Scientist: The target is a MoaD/ThiS family protein from Sphingomonadales: MTDGKEARLQIELCGRLADPCGRVVEIAVPDAGLSVTAMLAALEQTHPALRQPLARGRIRACINEVVAPRDAWVAPGDLVALFPPVSGG

The starting binder is a nanobody: EVQLVESGGGVVQPGGSLRLSCAASGFSSDKTIDYWYRQAAGIERELIATIDIFGNTHYVDSVKGRFTISRDNSENTMYLQMNSLRAEDTGLYYCARFYIELGLATYWGQGTLVTVSS

Structure prediction before any mutation:
Amino acid sequence: MTDGKEARLQIELCGRLADPCGRVVEIAVPDAGLSVTAMLAALEQTHPALRQPLARGRIRACINEVVAPRDAWVAPGDLVALFPPVSGG
Amino acid sequence: EVQLVESGGGVVQPGGSLRLSCAASGFSSDKTIDYWYRQAAGIERELIATIDIFGNTHYVDSVKGRFTISRDNSENTMYLQMNSLRAEDTGLYYCARFYIELGLATYWGQGTLVTVSS
């Protein structure tokens, strides 16, 4: 059995999403990538303080500066940013 | 220890079908992302299909409509149904599983050979 290398994915947490864990977090991901939905599940597992903020709302994900749906594919090396569901308030 | 074992490979004529299985042992979880890769001689291993923890699937263009990834969490097994096989599908097929609950780690099977020839 040959171990493959996991890649690292850096995720920018924007706005108040940065409060629990800072502006950038890093998680291990398969080198083939994963869906946005799976990325969020992995992020919640490794950063439990984000579980509630990520679960509450319509978190927006941007991949390479383009808003992405939850089934969009994320590859290692992509620029990922998460934004909270904010209204002008 | 987590182990993945592929089975179901073999020799088949063009246009035929095969179903690959990948049985996981050592840890049961439904919070996995399951992958099938293939590697033809002299070529880098390529991803061909994925299924995530919610059942969302993704396929490369060369297999869309012909291959289907699925899994049975009660049997801790993933599958690849391959239809309308072509000579260019010949290669070594590997399963891989990314475990969210085991510290975001990927485990690989050893591969099963698929040969498509007359």

How does it sit?

Colleague: Every structure and binding effect here is computed rather than measured. Numbering runs sequentially along each chain, not by an antibody scheme. In the binder's CDR3 loop, F98, I100 and L104 cover a target strand and helix. In CDR1, Y35 hydrogen-bonds to the target's G33 backbone, while CDR2 meets target S35, T37 and W73.

Scientist: The first trial is E to F at position 101 in CDR3, where glutamate grazes target Q45. What does that do to binding?

Colleague: Predicted binding is about unchanged, so the start remains the baseline. Phenylalanine rests against Q45, but contacts elsewhere are both gained and lost, perhaps cancelling out.

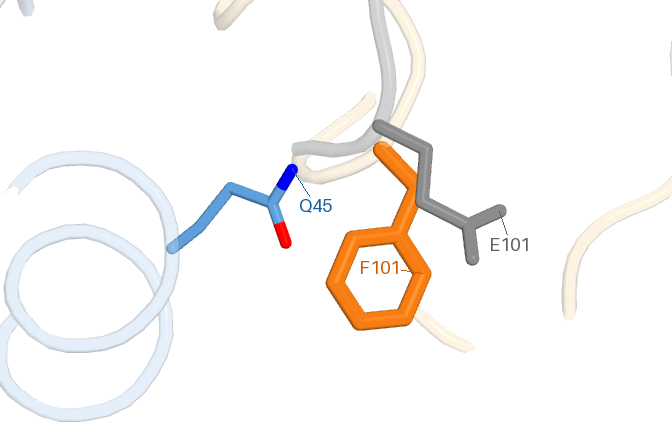
E to F at position 101 beside target Q45, with the old side chain gray, the new one orange and target residues blue. The close-ups each come from a single predicted structure, whose polar contacts are dashed; only those that persist from model to model count as bonds in the text.

Scientist: CDR3's I100 lies against target helix residues A41, A42 and Q45. Your call on I to L at position 100: keep, cut or indifferent?

Colleague: Indifferent; modelled binding is flat, and isoleucine stays. Leucine reaches the same residues, suggesting that either hydrophobic shape suits this alanine-rich surface.

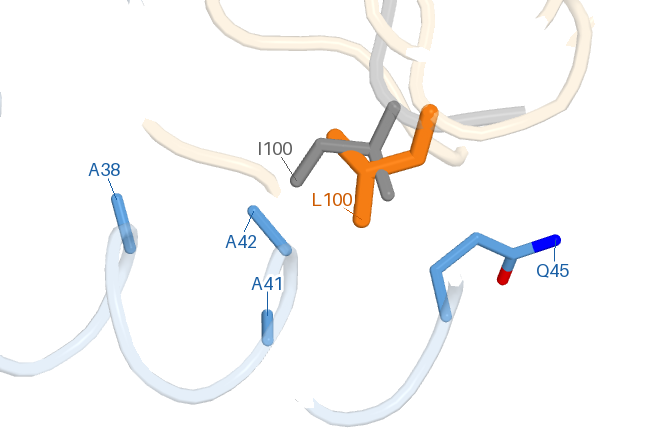
I to L at position 100, with target A38, A41, A42 and Q45.

Scientist: CDR3's F98 covers target A28, V29 and P30. Is F to I at position 98 likely to hurt?

Colleague: Yes, it is predicted to hurt, so phenylalanine stays. No reliable placement emerges for the variant. Smaller, branched isoleucine may fail to cover this nonpolar patch as the flat ring does.

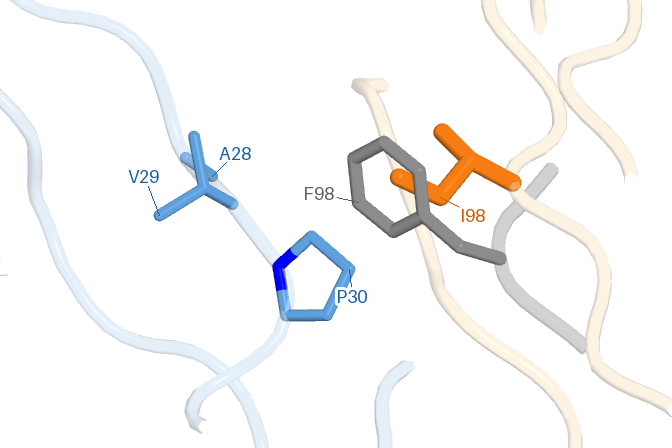
F to I at position 98, with target A28, V29 and P30.

Scientist: CDR2's T50 sits against target W73. Does T to V at position 50 tighten or loosen the modelled complex?

Colleague: Neither, so threonine remains. Valine only brushes W73, and some neighboring contacts shift. The two side chains are similar in shape, so the hydroxyl seems dispensable.

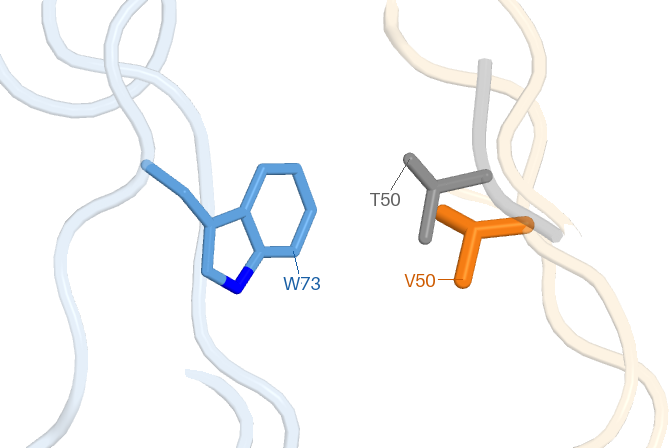
T to V at position 50, with target W73.

Scientist: CDR2's D52 hydrogen-bonds to target S35. What follows from D to L at position 52?

Colleague: Predicted binding weakens, and the substitution is dropped. The variant's contacts are uncertain, but leucine's side chain cannot accept that hydrogen bond, a plausible cause.

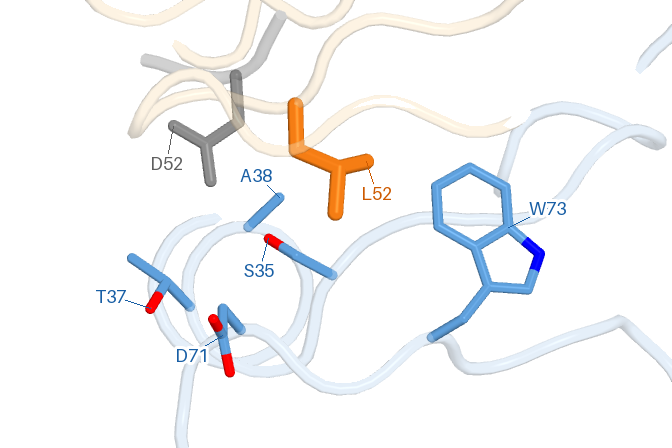
D to L at position 52, with target S35, T37, A38, D71 and W73.

Scientist: CDR3's L104 nestles between target strand residues I27 and A28 and helix residues A42 and T46. Keep or cut L to R at position 104?

Colleague: Cut; computed binding worsens, with no dependable bound arrangement. A long, charged side chain probably fits poorly in this largely nonpolar space.

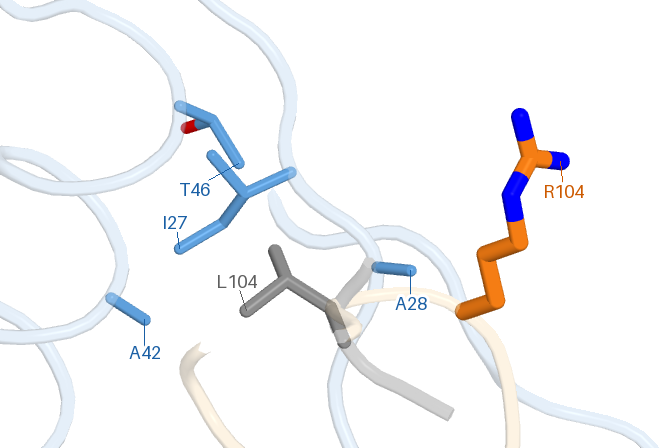
L to R at position 104, overlaid on the baseline pose, with target I27, A28, A42 and T46.

Scientist: CDR2's H58 contacts target W73. Would H to R at position 58 harm the interaction?

Colleague: No, it is expected to help, and R58 enters the baseline. Arginine also lies against W73. Its positive, planar end may interact favorably with the aromatic ring, though the contacts alone don't establish that.

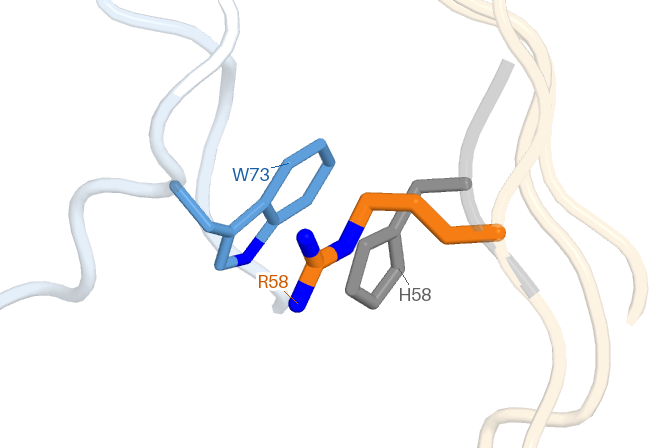
H to R at position 58, with target W73.

Scientist: In this baseline, binder L104 touches target A28, A42 and T46. Does L to Y at position 104 tighten or loosen the complex?

Colleague: It loosens the modelled complex greatly, so leucine stays. The variant cannot be placed with confidence. Tyrosine, like arginine, is larger and more polar than leucine, which suggests a snug hydrophobic site.

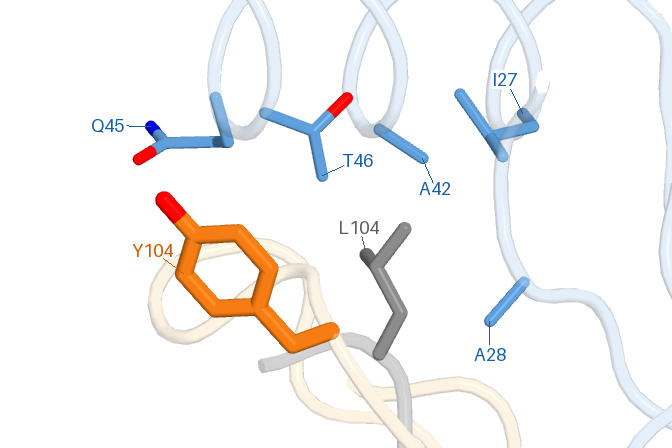
L to Y at position 104, with target I27, A28, A42, Q45 and T46.

Scientist: Binder F98 now meets target E6, V29 and P30. With R58 present, what is the effect of F to I at position 98?

Colleague: Predicted binding becomes far weaker, and phenylalanine is retained. Again the bound geometry is unresolved. A loss in both backgrounds supports the idea that the ring's broad surface matters.

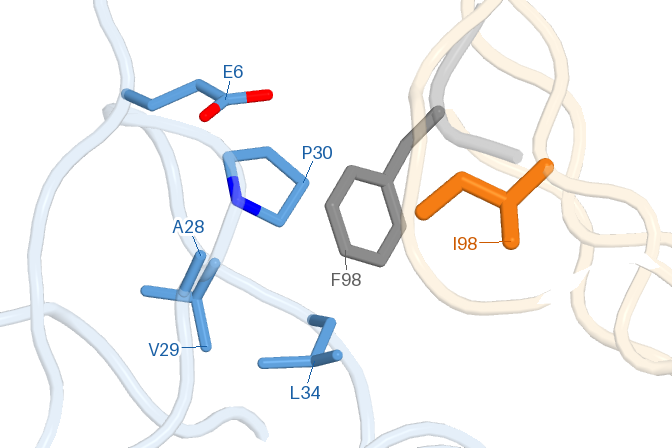
F to I at position 98, with target E6, A28, V29, P30 and L34.

Scientist: CDR3's A105 just skims target E6. What's your call on A to V at position 105?

Colleague: Keep; computed binding improves, and V105 joins the baseline. Valine leans on target T2, so its extra methyl groups may help it reach the target's N-terminal segment.

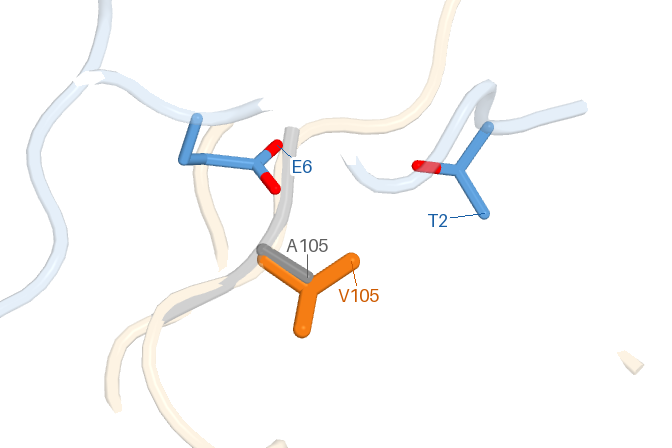
A to V at position 105, with target T2 and E6.

Scientist: CDR2's F54 rests on target T37. Is F to K at position 54 likely to do damage?

Colleague: No, it is predicted to help, and K54 carries forward. Lysine keeps the T37 contact, while binder I100 picks up target A38. A flexible, charged residue may suit this spot better than a hydrophobic ring, but the contacts give no clear explanation.

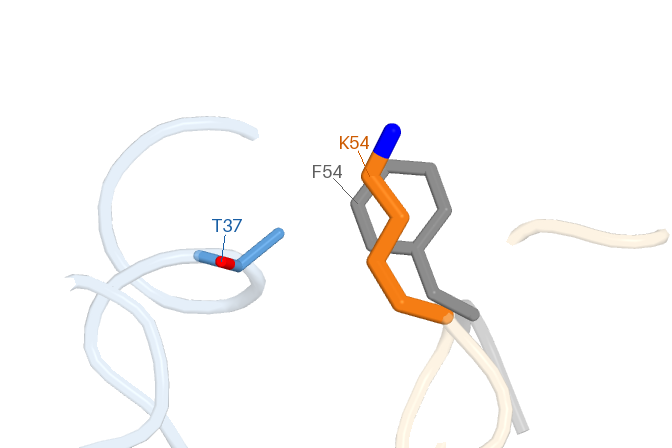
F to K at position 54, with target T37.

Scientist: CDR1's I33 presses against target L34 and A38. Is the complex tighter or looser with I to T at position 33?

Colleague: Tighter in the model, so T33 joins the baseline. Threonine makes only glancing contact with target A38 and W73. Meanwhile binder F98 gains target L34, and binder I100 loses A38. The smaller residue may leave room for the F98 ring to settle.

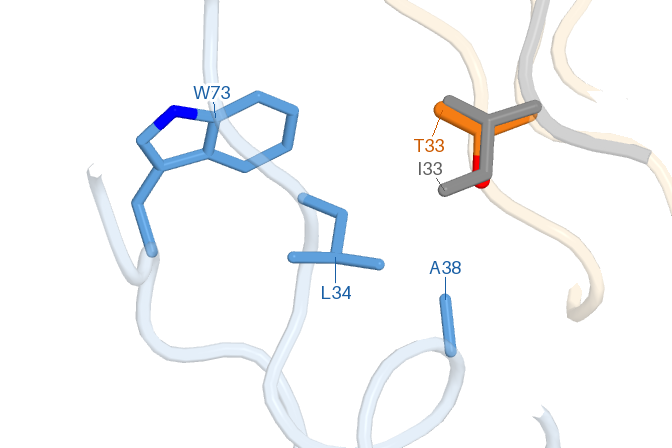
I to T at position 33, with target L34, A38 and W73.

Scientist: Binder I100 still covers target A41, A42 and Q45. How does I to S at position 100 affect binding?

Colleague: It is predicted to become much weaker, so isoleucine stays. There is no trustworthy structure to inspect. Since leucine is tolerated here, small, polar serine probably lacks the hydrophobic bulk this helix face needs.

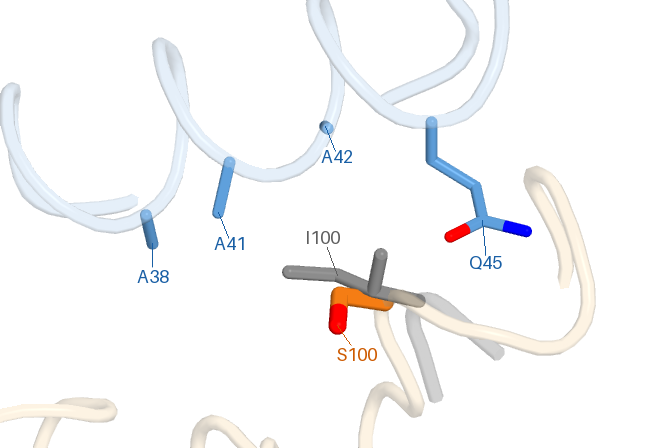
I to S at position 100, overlaid on the baseline pose, with target A38, A41, A42 and Q45.

Scientist: Binder T50 still touches target W73. On the present baseline, is T to V at position 50 a keep, a cut or indifferent?

Colleague: Indifferent; expected binding is flat again, and threonine remains. This time valine sits properly against W73, yet brings no benefit. Either small, branched residue appears adequate.

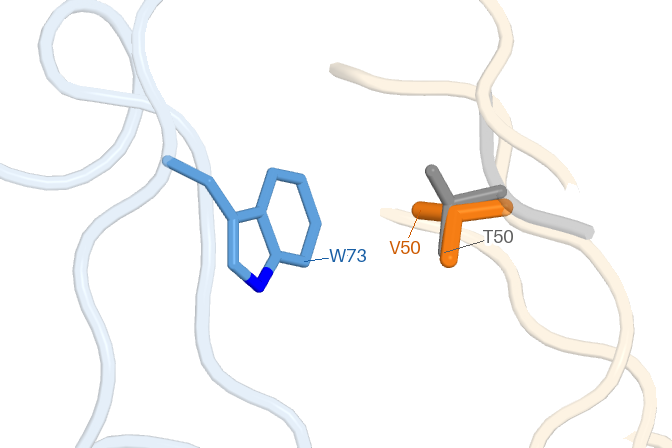
T to V at position 50, with target W73.

Scientist: CDR3's Y107 lies against target M1 and T2. Would Y to V at position 107 hurt?

Colleague: No, the predicted interaction stays about the same, and the baseline keeps tyrosine. Valine has no consistent contact with the target, so the ring's contact with the chain end probably contributes little.

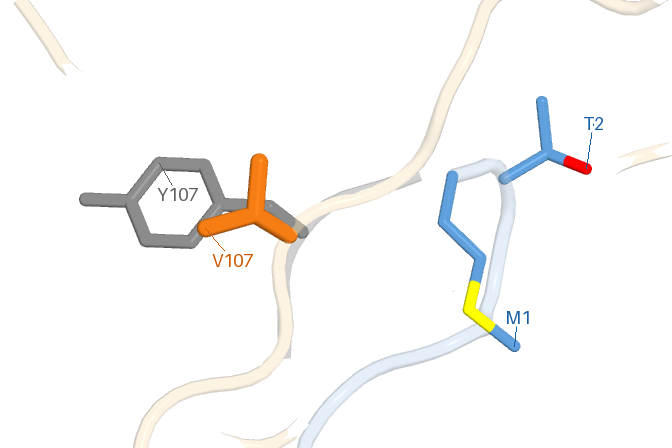
Y to V at position 107, with target M1 and T2.

Scientist: Binder K54 contacts target T37. Does K to R at position 54 tighten or loosen the complex?

Colleague: Neither; the modelled complex is essentially unchanged, and lysine stays. Arginine also meets T37, consistent with either long, positive side chain serving here.

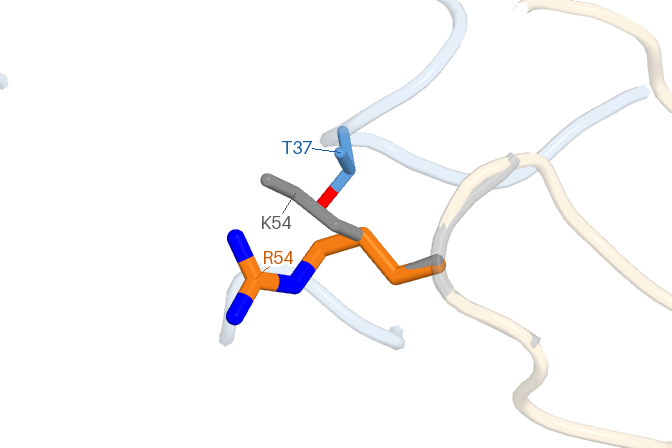
K to R at position 54, with target T37.

Scientist: Which design comes out best overall?

Colleague: The one carrying T33, K54, R58 and V105. Its predicted binding is far better than the start's, and its interface is modelled with confidence. Its sequence is: EVQLVESGGGVVQPGGSLRLSCAASGFSSDKTTDYWYRQAAGIERELIATIDIKGNTRYVDSVKGRFTISRDNSENTMYLQMNSLRAEDTGLYYCARFYIELGLVTYWGQGTLVTVSS

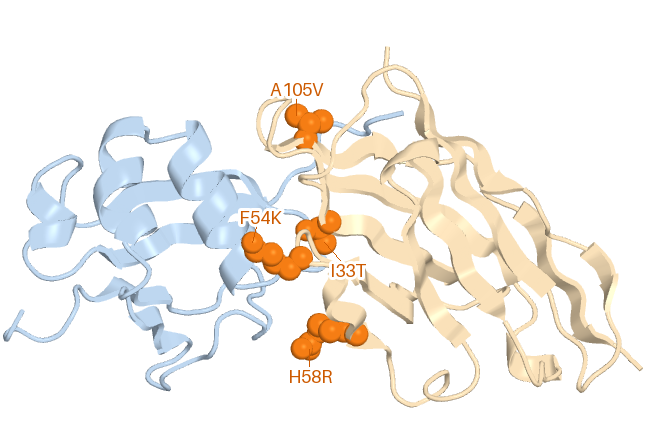
The whole final complex, with the target pale blue, the binder pale orange and side chains that differ from the start as orange spheres.

Scientist: So what does this target want from a binder?

Colleague: The predictions favor a hydrophobic core in CDR3. That means an aromatic ring at 98 over target V29, P30 and L34, isoleucine or leucine at 100 against the helix, and leucine at 104 between strand and helix. Beside it, they favor aspartate at 52 for its hydrogen bond to target S35. Binder Y35 and T106 also form hydrogen bonds, though no trial tests them.

Around that core, the preferred binder residues are arginine at 58 against target W73, lysine or arginine at 54 by target T37, threonine at 33 and valine at 105. Positions 50, 101 and 107 tolerate the substitutions tried. The predictions argue against removing the ring at 98, putting a small polar residue at 100, crowding 104 with a larger, more polar one, or making 52 hydrophobic.